# Mutating a minibinder against a RelE/ParE family toxin

The target was a type II toxin-antitoxin system RelE/ParE family toxin from Lactobacillales.

Target sequence: MEYEFELTEKANNDIEGILYYLSKELMTPKSATHFMDALMKGFNRICTFPESGEVLDNKFVLTDMIRRVLVGRYVIYYLIMKRQKRILILRVSHELRDVRNILQHTKFNIEESSSMLLV

Starting binder sequence: SAQKILEVLRAILRYLEESGIFADDPAFRRVIAEIEDPDEMRKRFPDVPGIEDLTDDELREVLRILKRL

Folding the sequences together gives this model.
């Protein structure tokens, strides 16, 4: 049974910010379409194989269920909401961005409905 | 649906690219600026896969993103 994804507000803003940046970069004319291709491929792979993504190092993460995948030059951070059969896309960033900064600013408010448990 | 919006956004970017209009081209903004509503968007991009599956609200979201670029 295949998962469906949803985006957090921060993930939406990440995607729009990357597209905006790429639209202003005159030396990479196909970057926006390449980004969208990589992004959609990544989301599809995650929804098909949710547990294939790397579980993040606990040193940098408040929960041990955050996973990531690298697609092209971008990293997709996500949670698996098994009870809802949904993937929550938390953040999208360039591969060289500082992971601690990205995850420090990531909050999700669906924990009560998503059954994210610290126990 | 976020998936439908992203699919149509990608398809529009690709459609314009195949016409020689990349997102970093000033012509991109000029083409997008002439589109004021979802009905015009559907007429301007009749061959874009999935565009008929989006609601007017979803198309307004696609248009908002395109106009920001």
């Amino acid at each position: 049974m295949e998962y469906e994804f949803e985006l957090t507000e921060k993930a939406n803003n990440d995607i729009e910010g990357i597209l905006y940046y790429l639209s202003k970069e005159l030396m990479t004319p196909k970057s926006a379409t390449h980004f969208m291709d990589a992004l959609m491929k990544g989301f599809n792979r995650i929804c098909t194989f949710p547990e294939s993504g790397e579980v993040l190092d606990n040193k940098f993460v408040l929960t041990d269920m955050i996973r990531r995948v690298l697609v092209g030059r971008y990293v997709i951070y996500y949670l698996i909401m098994k009870r809802q059969k949904r993937i929550l896309i938390l953040r999208v960033s360039h591969e060289l961005r500082d992971v601690r900064n990205i995850l420090q600013h990531t909050k999700f408010n669906i924990e009560e409905s998503s059954s994210m448990l610290l126990v | 649906s976020a998936q439908k919006i992203l699919e149509v956004l990608r398809a529009i970017l690709r459609y314009l690219e195949e016409s020689g209009i990349f997102a970093d081209d000033p012509a991109f903004r000029r083409v997008i600026a002439e589109i004021e509503d979802p009905d015009e968007m559907r007429k301007r991009f009749p061959d874009v896969p999935g565009i008929e599956d989006l609601t007017d609200d979803e198309l307004r979201e696609v248009l908002r993103i395109l106009k920001r670029l």

All structures and effects on binding were computational predictions rather than measurements.

## Variant 1

Mutating arginine 14 to glutamine and glutamate 17 to arginine loosened the binder's predicted hold on the target. In the binder's first helix, Arg14 had formed a salt bridge with target Asp37, while Glu17 had rested against target Lys30 and hydrogen-bonded to Thr33. The variant could not be placed reliably, but glutamine lacks the charge for that bridge, and Arg17 may have repelled Lys30. The starting design was kept.

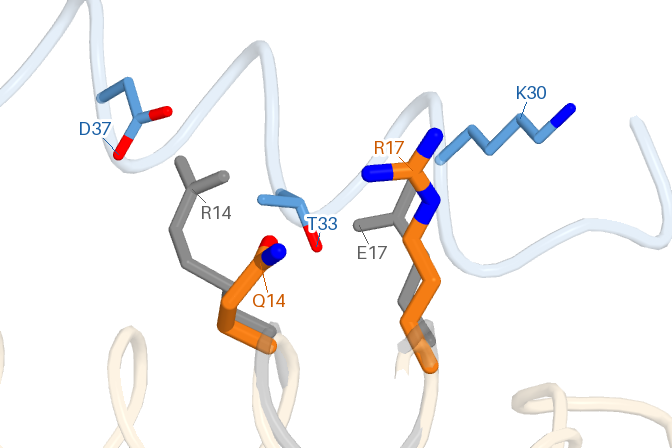
Arginine 14 to glutamine and glutamate 17 to arginine, with old side chains gray, new ones orange, and target Lys30, Thr33 and Asp37 blue. Each close-up shows one of several predicted models, with close polar atoms joined by dashes; the discussion ignores those that don't recur across predictions.

## Variant 2

For arginine 14 to phenylalanine with arginine 68 to glutamine, the prediction was reduced binding. Binder Arg14 had paired with target Asp37, and Arg68, in the fourth helix, with target Glu16. No dependable complex emerged. Both replacements were neutral, so losing charge pairing on separate target helices was a plausible cause. Neither mutation was retained.

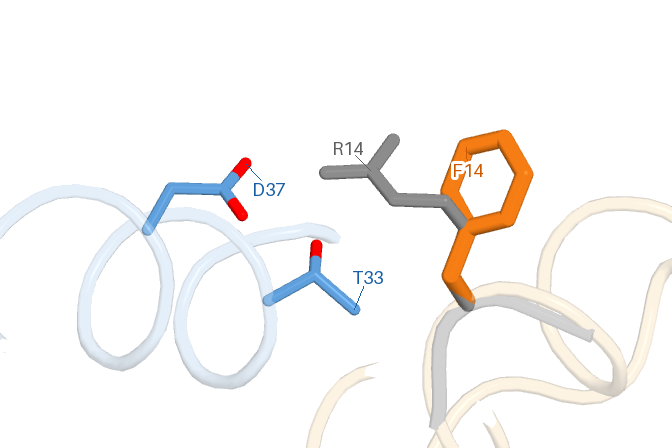
Arginine 14 to phenylalanine, overlaid on the earlier pose, beside target Thr33 and Asp37.

## Variant 3

Once arginine 64 was changed to isoleucine and arginine 68 to leucine, the modelled interaction was undermined. Both arginines had reached from the binder's fourth helix to form salt bridges with target Glu16. The new contacts were uncertain, but hydrocarbon side chains cannot balance a carboxylate, and binder Glu61 already put a negative charge nearby. The starting design stayed.

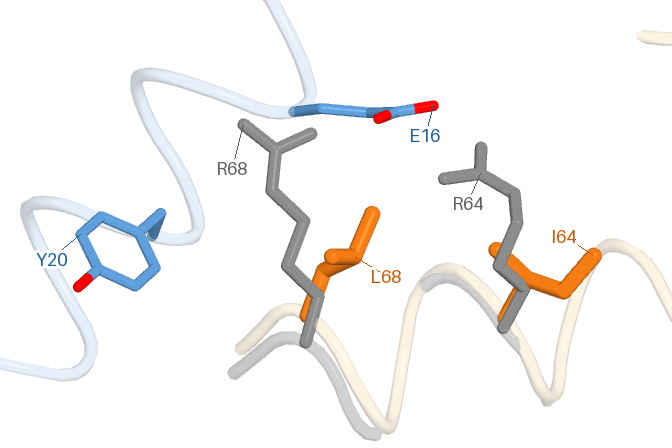
Arginine 64 to isoleucine and arginine 68 to leucine, overlaid on the earlier pose, with target Glu16 and Tyr20.

## Variant 4

The variant with leucine 9 to isoleucine, isoleucine 65 to alanine and leucine 69 to glutamate was expected to bind less tightly than the starting design. Binder Leu9 had touched target Met36, Ile65 had leaned on target Glu16, and the terminal Leu69 had covered target Leu19 and Ser23. Shortening residue 65 and bringing a charge toward Leu19 may have spoiled nonpolar packing, though the binding geometry was unresolved. The variant was dropped.

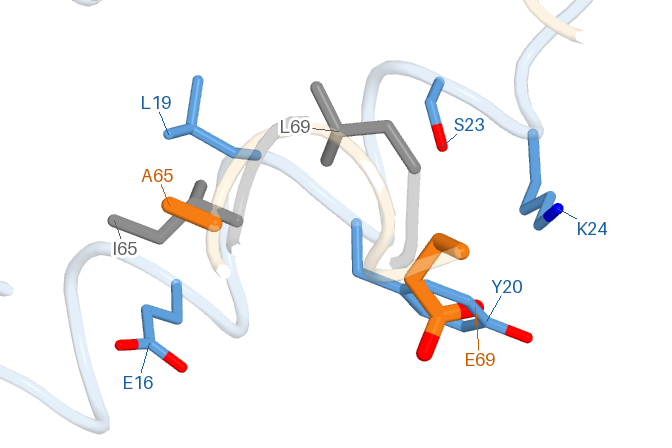
Leucine 69 to glutamate and isoleucine 65 to alanine, overlaid on the earlier pose, near target Glu16, Leu19 and Ser23.

## Variant 5

Introducing leucine 6 to phenylalanine and leucine 9 to valine lowered the predicted affinity. From the first helix, binder Leu6 had nestled among target Phe5, Met36, Met40 and Phe43, with Leu9 also meeting Met36. No trustworthy arrangement was found for the variant. A rigid ring may have crowded this hydrophobic patch, while valine has less reach than leucine and suits helices less well. Both leucines stayed.

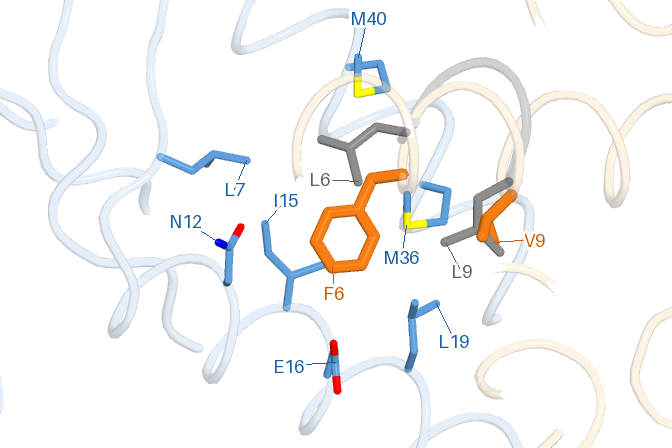
Leucine 6 to phenylalanine and leucine 9 to valine, with target residues including Leu7, Met36 and Met40.

## Variant 6

Changing leucine 6 to valine and leucine 69 to alanine left the computed grip looser than that of the best design so far. These binder leucines had lain against target Met36 and Met40, and against target Leu19, respectively. The smaller replacements could not be located with confidence, but they probably filled less of those surfaces. The starting design was retained.

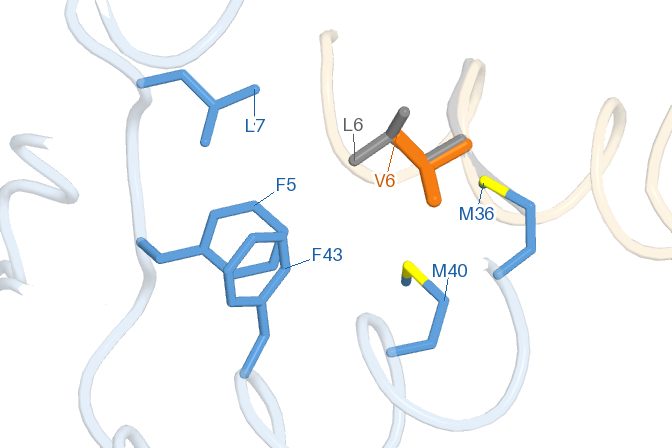
Leucine 6 to valine, overlaid on the earlier pose, among target Phe5, Leu7, Met36, Met40 and Phe43.

## Variant 7

Arginine 10 to lysine with glutamate 17 to alanine was predicted to reduce binding. Binder Arg10 had stretched along target Met36 and Met40 while forming a salt bridge with Asp37. Lysine kept the charge but not the broad guanidinium group, and alanine could not reproduce Glu17's hydrogen bond to target Thr33. With no reliable structure, either loss could have mattered. Both mutations were discarded.

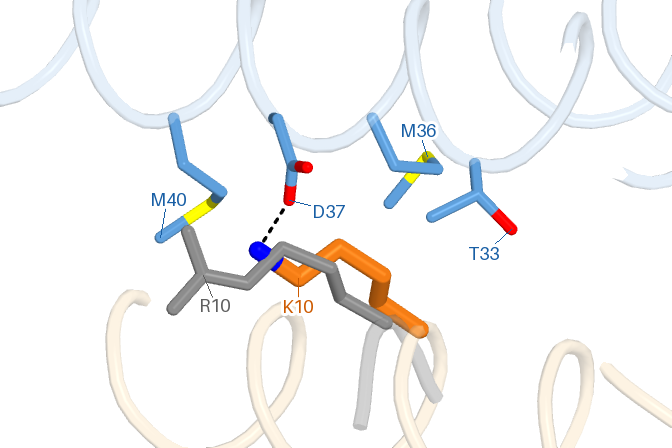
Arginine 10 to lysine beside target Thr33, Met36, Asp37 and Met40.

## Variant 8

With arginine 14 changed to tyrosine and arginine 68 to tryptophan, the predicted interaction weakened. The binder again gave up the charges that had paired with target Asp37 and Glu16. Where the rings settled was unclear, but the result suggested, as in variant 2, that neutral side chains were poor substitutes opposite these acids, even when large. The arginines were kept.

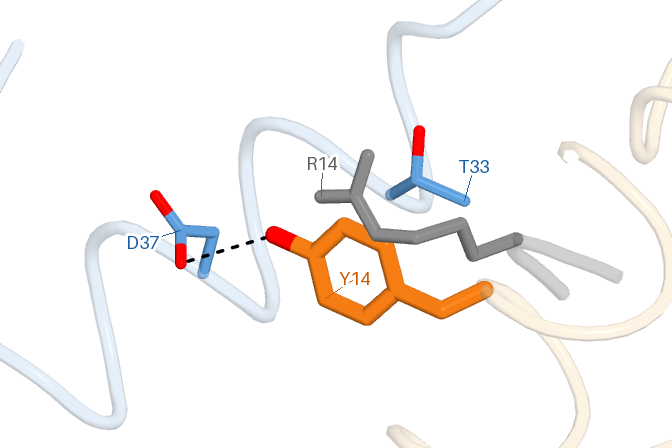
Arginine 14 to tyrosine near target Thr33 and Asp37.

## Variant 9

The variant carrying glutamate 7 to arginine and leucine 13 to alanine was expected to bind more weakly than the best design so far. In the first helix, binder Glu7 had lain against target Met40, whereas Leu13 had only grazed target Ala32, Thr33 and Met36. These modest contacts did not readily explain the decline, and the new ones were undetermined. The starting design remained.

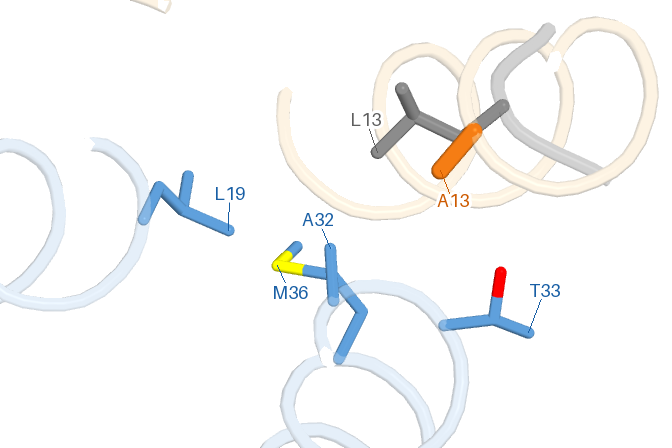
Leucine 13 to alanine with target Leu19, Ala32, Thr33 and Met36.

## Variant 10

Introducing leucine 6 to phenylalanine, glutamate 17 to aspartate and phenylalanine 22 to tyrosine lowered the computed affinity. Binder Leu6 had occupied the hydrophobic patch, Glu17 had reached target Thr33, and the loop residue Phe22 had rested on target Pro29 and Lys30. No convincing binding mode appeared. Extra bulk, a shorter acid or an added hydroxyl could each have disturbed the fit, and none was adopted.

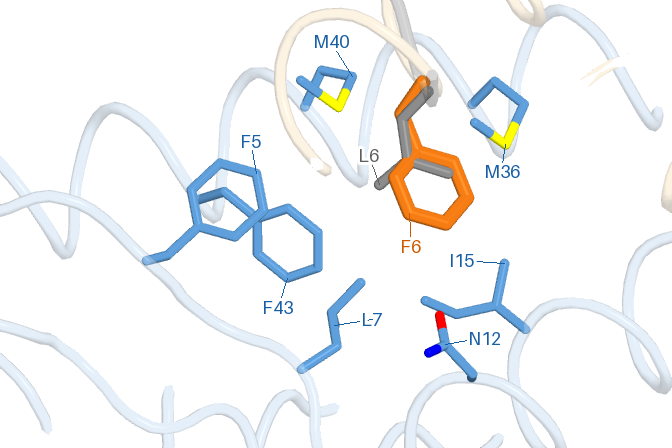
Leucine 6 to phenylalanine amid target residues including Phe5, Met36, Met40 and Phe43.

## Variant 11

Mutating leucine 13 to glycine and aspartate 24 to tyrosine slackened the modelled hold. Binder Leu13 had made only glancing contact, as had Asp24, in a loop near target Glu25 and Pro29. The variant's placement was doubtful. Glycine may have destabilized the first helix, or tyrosine may have been too large beside the target's loop. The design went on unchanged.

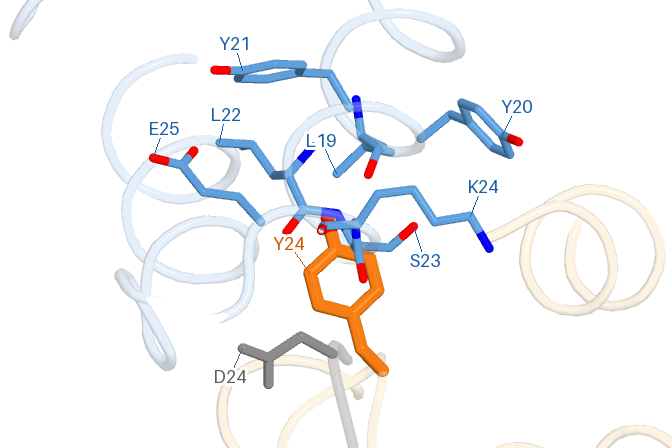
Aspartate 24 to tyrosine, overlaid on the earlier pose, beside target Leu19 through Glu25.

## Variant 12

For leucine 13 to alanine with phenylalanine 22 to leucine, the prediction was again weaker binding. The binder lost the flat ring that had met target Pro29 and Lys30, and no credible complex was obtained. Aromatic faces often sit well against proline, which may explain the result, although alanine 13 had also featured in the decline of variant 9. Neither mutation was kept.

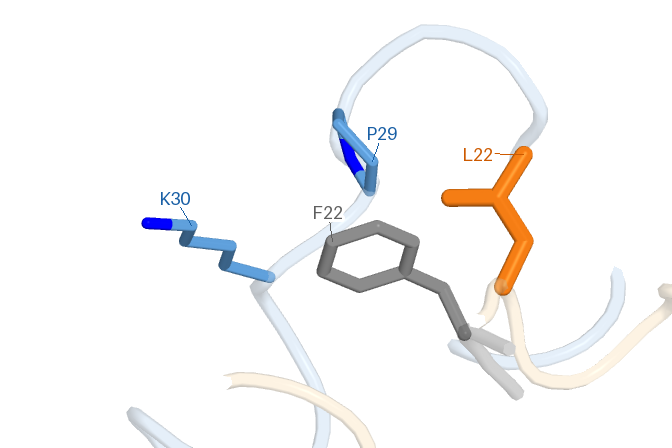
Phenylalanine 22 to leucine, overlaid on the earlier pose, with target Pro29 and Lys30.

## Variant 13

Once alanine 2 was changed to arginine and aspartate 24 to serine, the predicted interaction was greatly strengthened. Near the start of the first helix, binder Ala2 had simply touched target Leu7. Arg2 kept that contact, hydrogen-bonded to target Asn12 and formed a salt bridge with target Glu16. Binder Ser24, like the aspartate, only brushed the target's loop. Elsewhere, binder Leu6 lost its packing against target Phe5 and Phe43.

The arginine's new polar contacts offered one explanation, and removal of a negative charge near target Glu25 another. The mutations were not tested separately, and both were carried forward in the new best design so far.

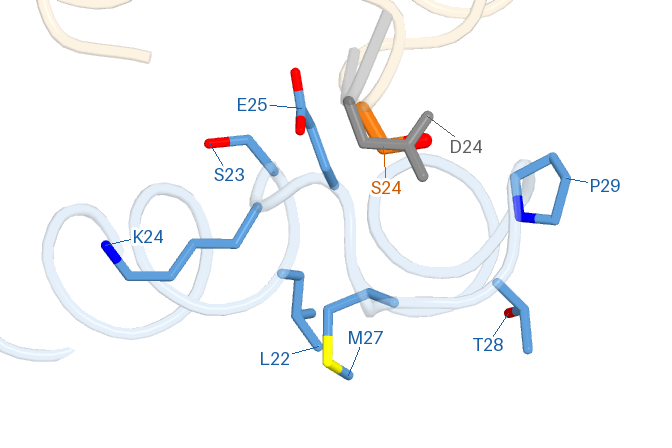
Aspartate 24 to serine beside target residues including Ser23, Glu25, Met27 and Pro29.

## Variant 14

The variant with glutamate 7 to tyrosine, glutamate 17 to aspartate and isoleucine 65 to leucine was expected to bind far less tightly than variant 13. The original binder residues had met target Met40, Thr33 and Glu16, respectively, and their successors could not be positioned reliably. Aspartate may have fallen short of Thr33, although the altered shapes at 7 and 65 could equally have mattered. Variant 13 was retained.

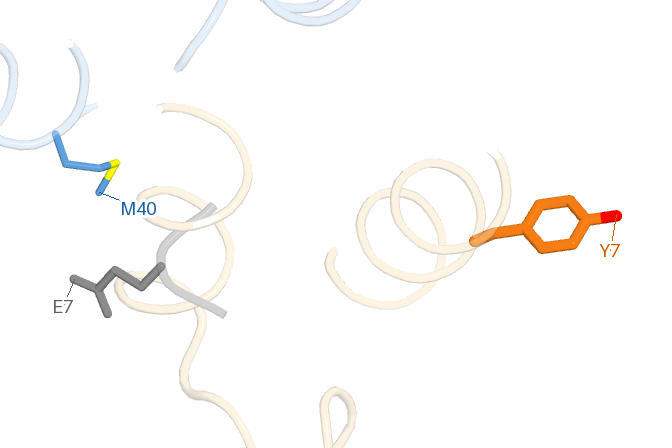
Glutamate 7 to tyrosine, overlaid on the earlier pose, next to target Met40.

## Variant 15

Introducing glutamine 3 to glutamate, phenylalanine 22 to tryptophan and leucine 69 to methionine raised the predicted affinity far above that of variant 13. Binder Glu3 lay against target Phe5 as glutamine had, and Trp22 stayed on target Pro29 but gave up Lys30. Met69 preserved the contact with target Leu19 and the backbone hydrogen bond to Ser23, and restored packing against Ser23 that variant 13 had lacked.

Binder Ser24 also now pressed against target Glu25 and hydrogen-bonded to the backbone of Met27. The larger ring and flexible methionine may have let the binder settle more closely against this loop, though no single mutation could be credited. All three were carried forward.

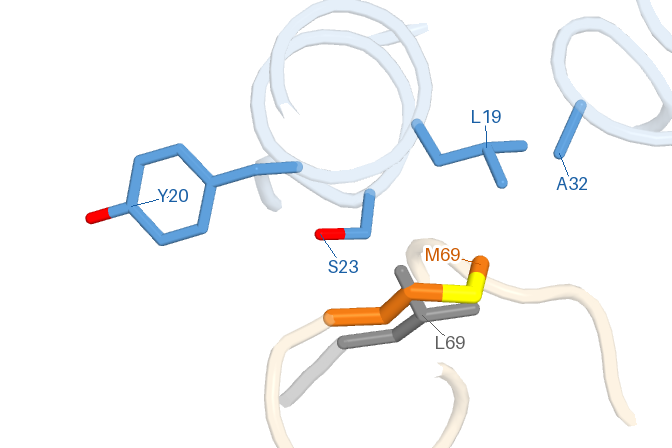
Leucine 69 to methionine with target Leu19, Tyr20, Ser23 and Ala32.

## Variant 16

Changing tryptophan 22 to isoleucine and methionine 69 to tyrosine left the predicted hold much looser than in variant 15. Binder Trp22 had covered target Pro29, and Met69 had fitted against target Leu19 and Ser23. The new geometry was uncertain, but removing the ring echoed variant 12, and tyrosine may have been too bulky and rigid at the terminus. Variant 15 stayed in place.

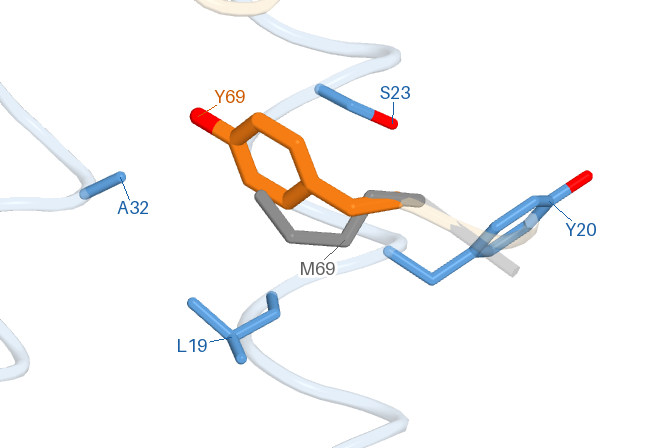
Methionine 69 to tyrosine with target Leu19, Tyr20, Ser23 and Ala32.

## Variant 17

Arginine 10 to glutamine, leucine 13 to glutamine and arginine 14 to leucine were together predicted to reduce binding sharply. Both binder arginines had formed salt bridges with target Asp37, while Leu13 had skimmed target Leu19 and Met36. No dependable pose resulted. Depriving Asp37 of its positive partners was a likely cause, perhaps compounded by a polar residue at 13. The mutations were rejected.

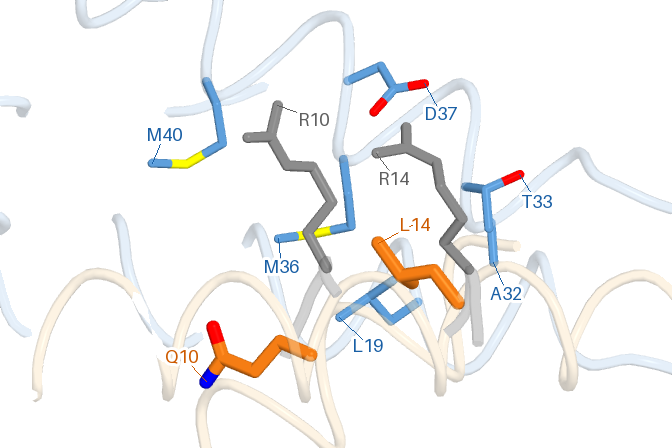
Arginine 10 to glutamine and arginine 14 to leucine, overlaid on the earlier pose, near target Met36, Asp37 and Met40.

## The final design

Variant 15 was the best overall, with a confidently modelled interface and far better predicted binding than the start. It combined alanine 2 to arginine, glutamine 3 to glutamate, phenylalanine 22 to tryptophan, aspartate 24 to serine and leucine 69 to methionine.

Final binder sequence: SREKILEVLRAILRYLEESGIWASDPAFRRVIAEIEDPDEMRKRFPDVPGIEDLTDDELREVLRILKRM

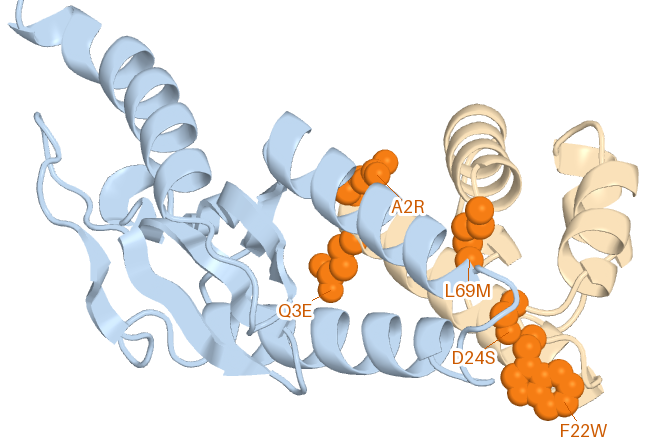
The final complex, with the target pale blue, the binder pale orange and side chains that differ from the start as orange spheres.

## What this target wants from a binder

The predictions favored arginines opposite the target's acids: binder positions 10 and 14 facing Asp37, and 2, 64 and 68 facing Glu16. They also favored leucines at binder positions 6 and 9 against the patch around target Met36, leucine at 13 despite its light contact, and glutamate at 17 within reach of target Thr33. Around the target's loop, the preferred binder had tryptophan at 22 on Pro29, a small, neutral serine at 24 by the Met27 backbone, and a flexible methionine at 69 against the adjoining helix's Leu19 and Ser23.

Changes to avoid included neutralizing the arginines, resizing the first helix's interface leucines, shortening Glu17, removing the ring at 22, and putting a tiny, charged or aromatic residue at 69. Because mutations always came in groups and the weaker variants lacked reliable structures, each of these preferences remained an inference.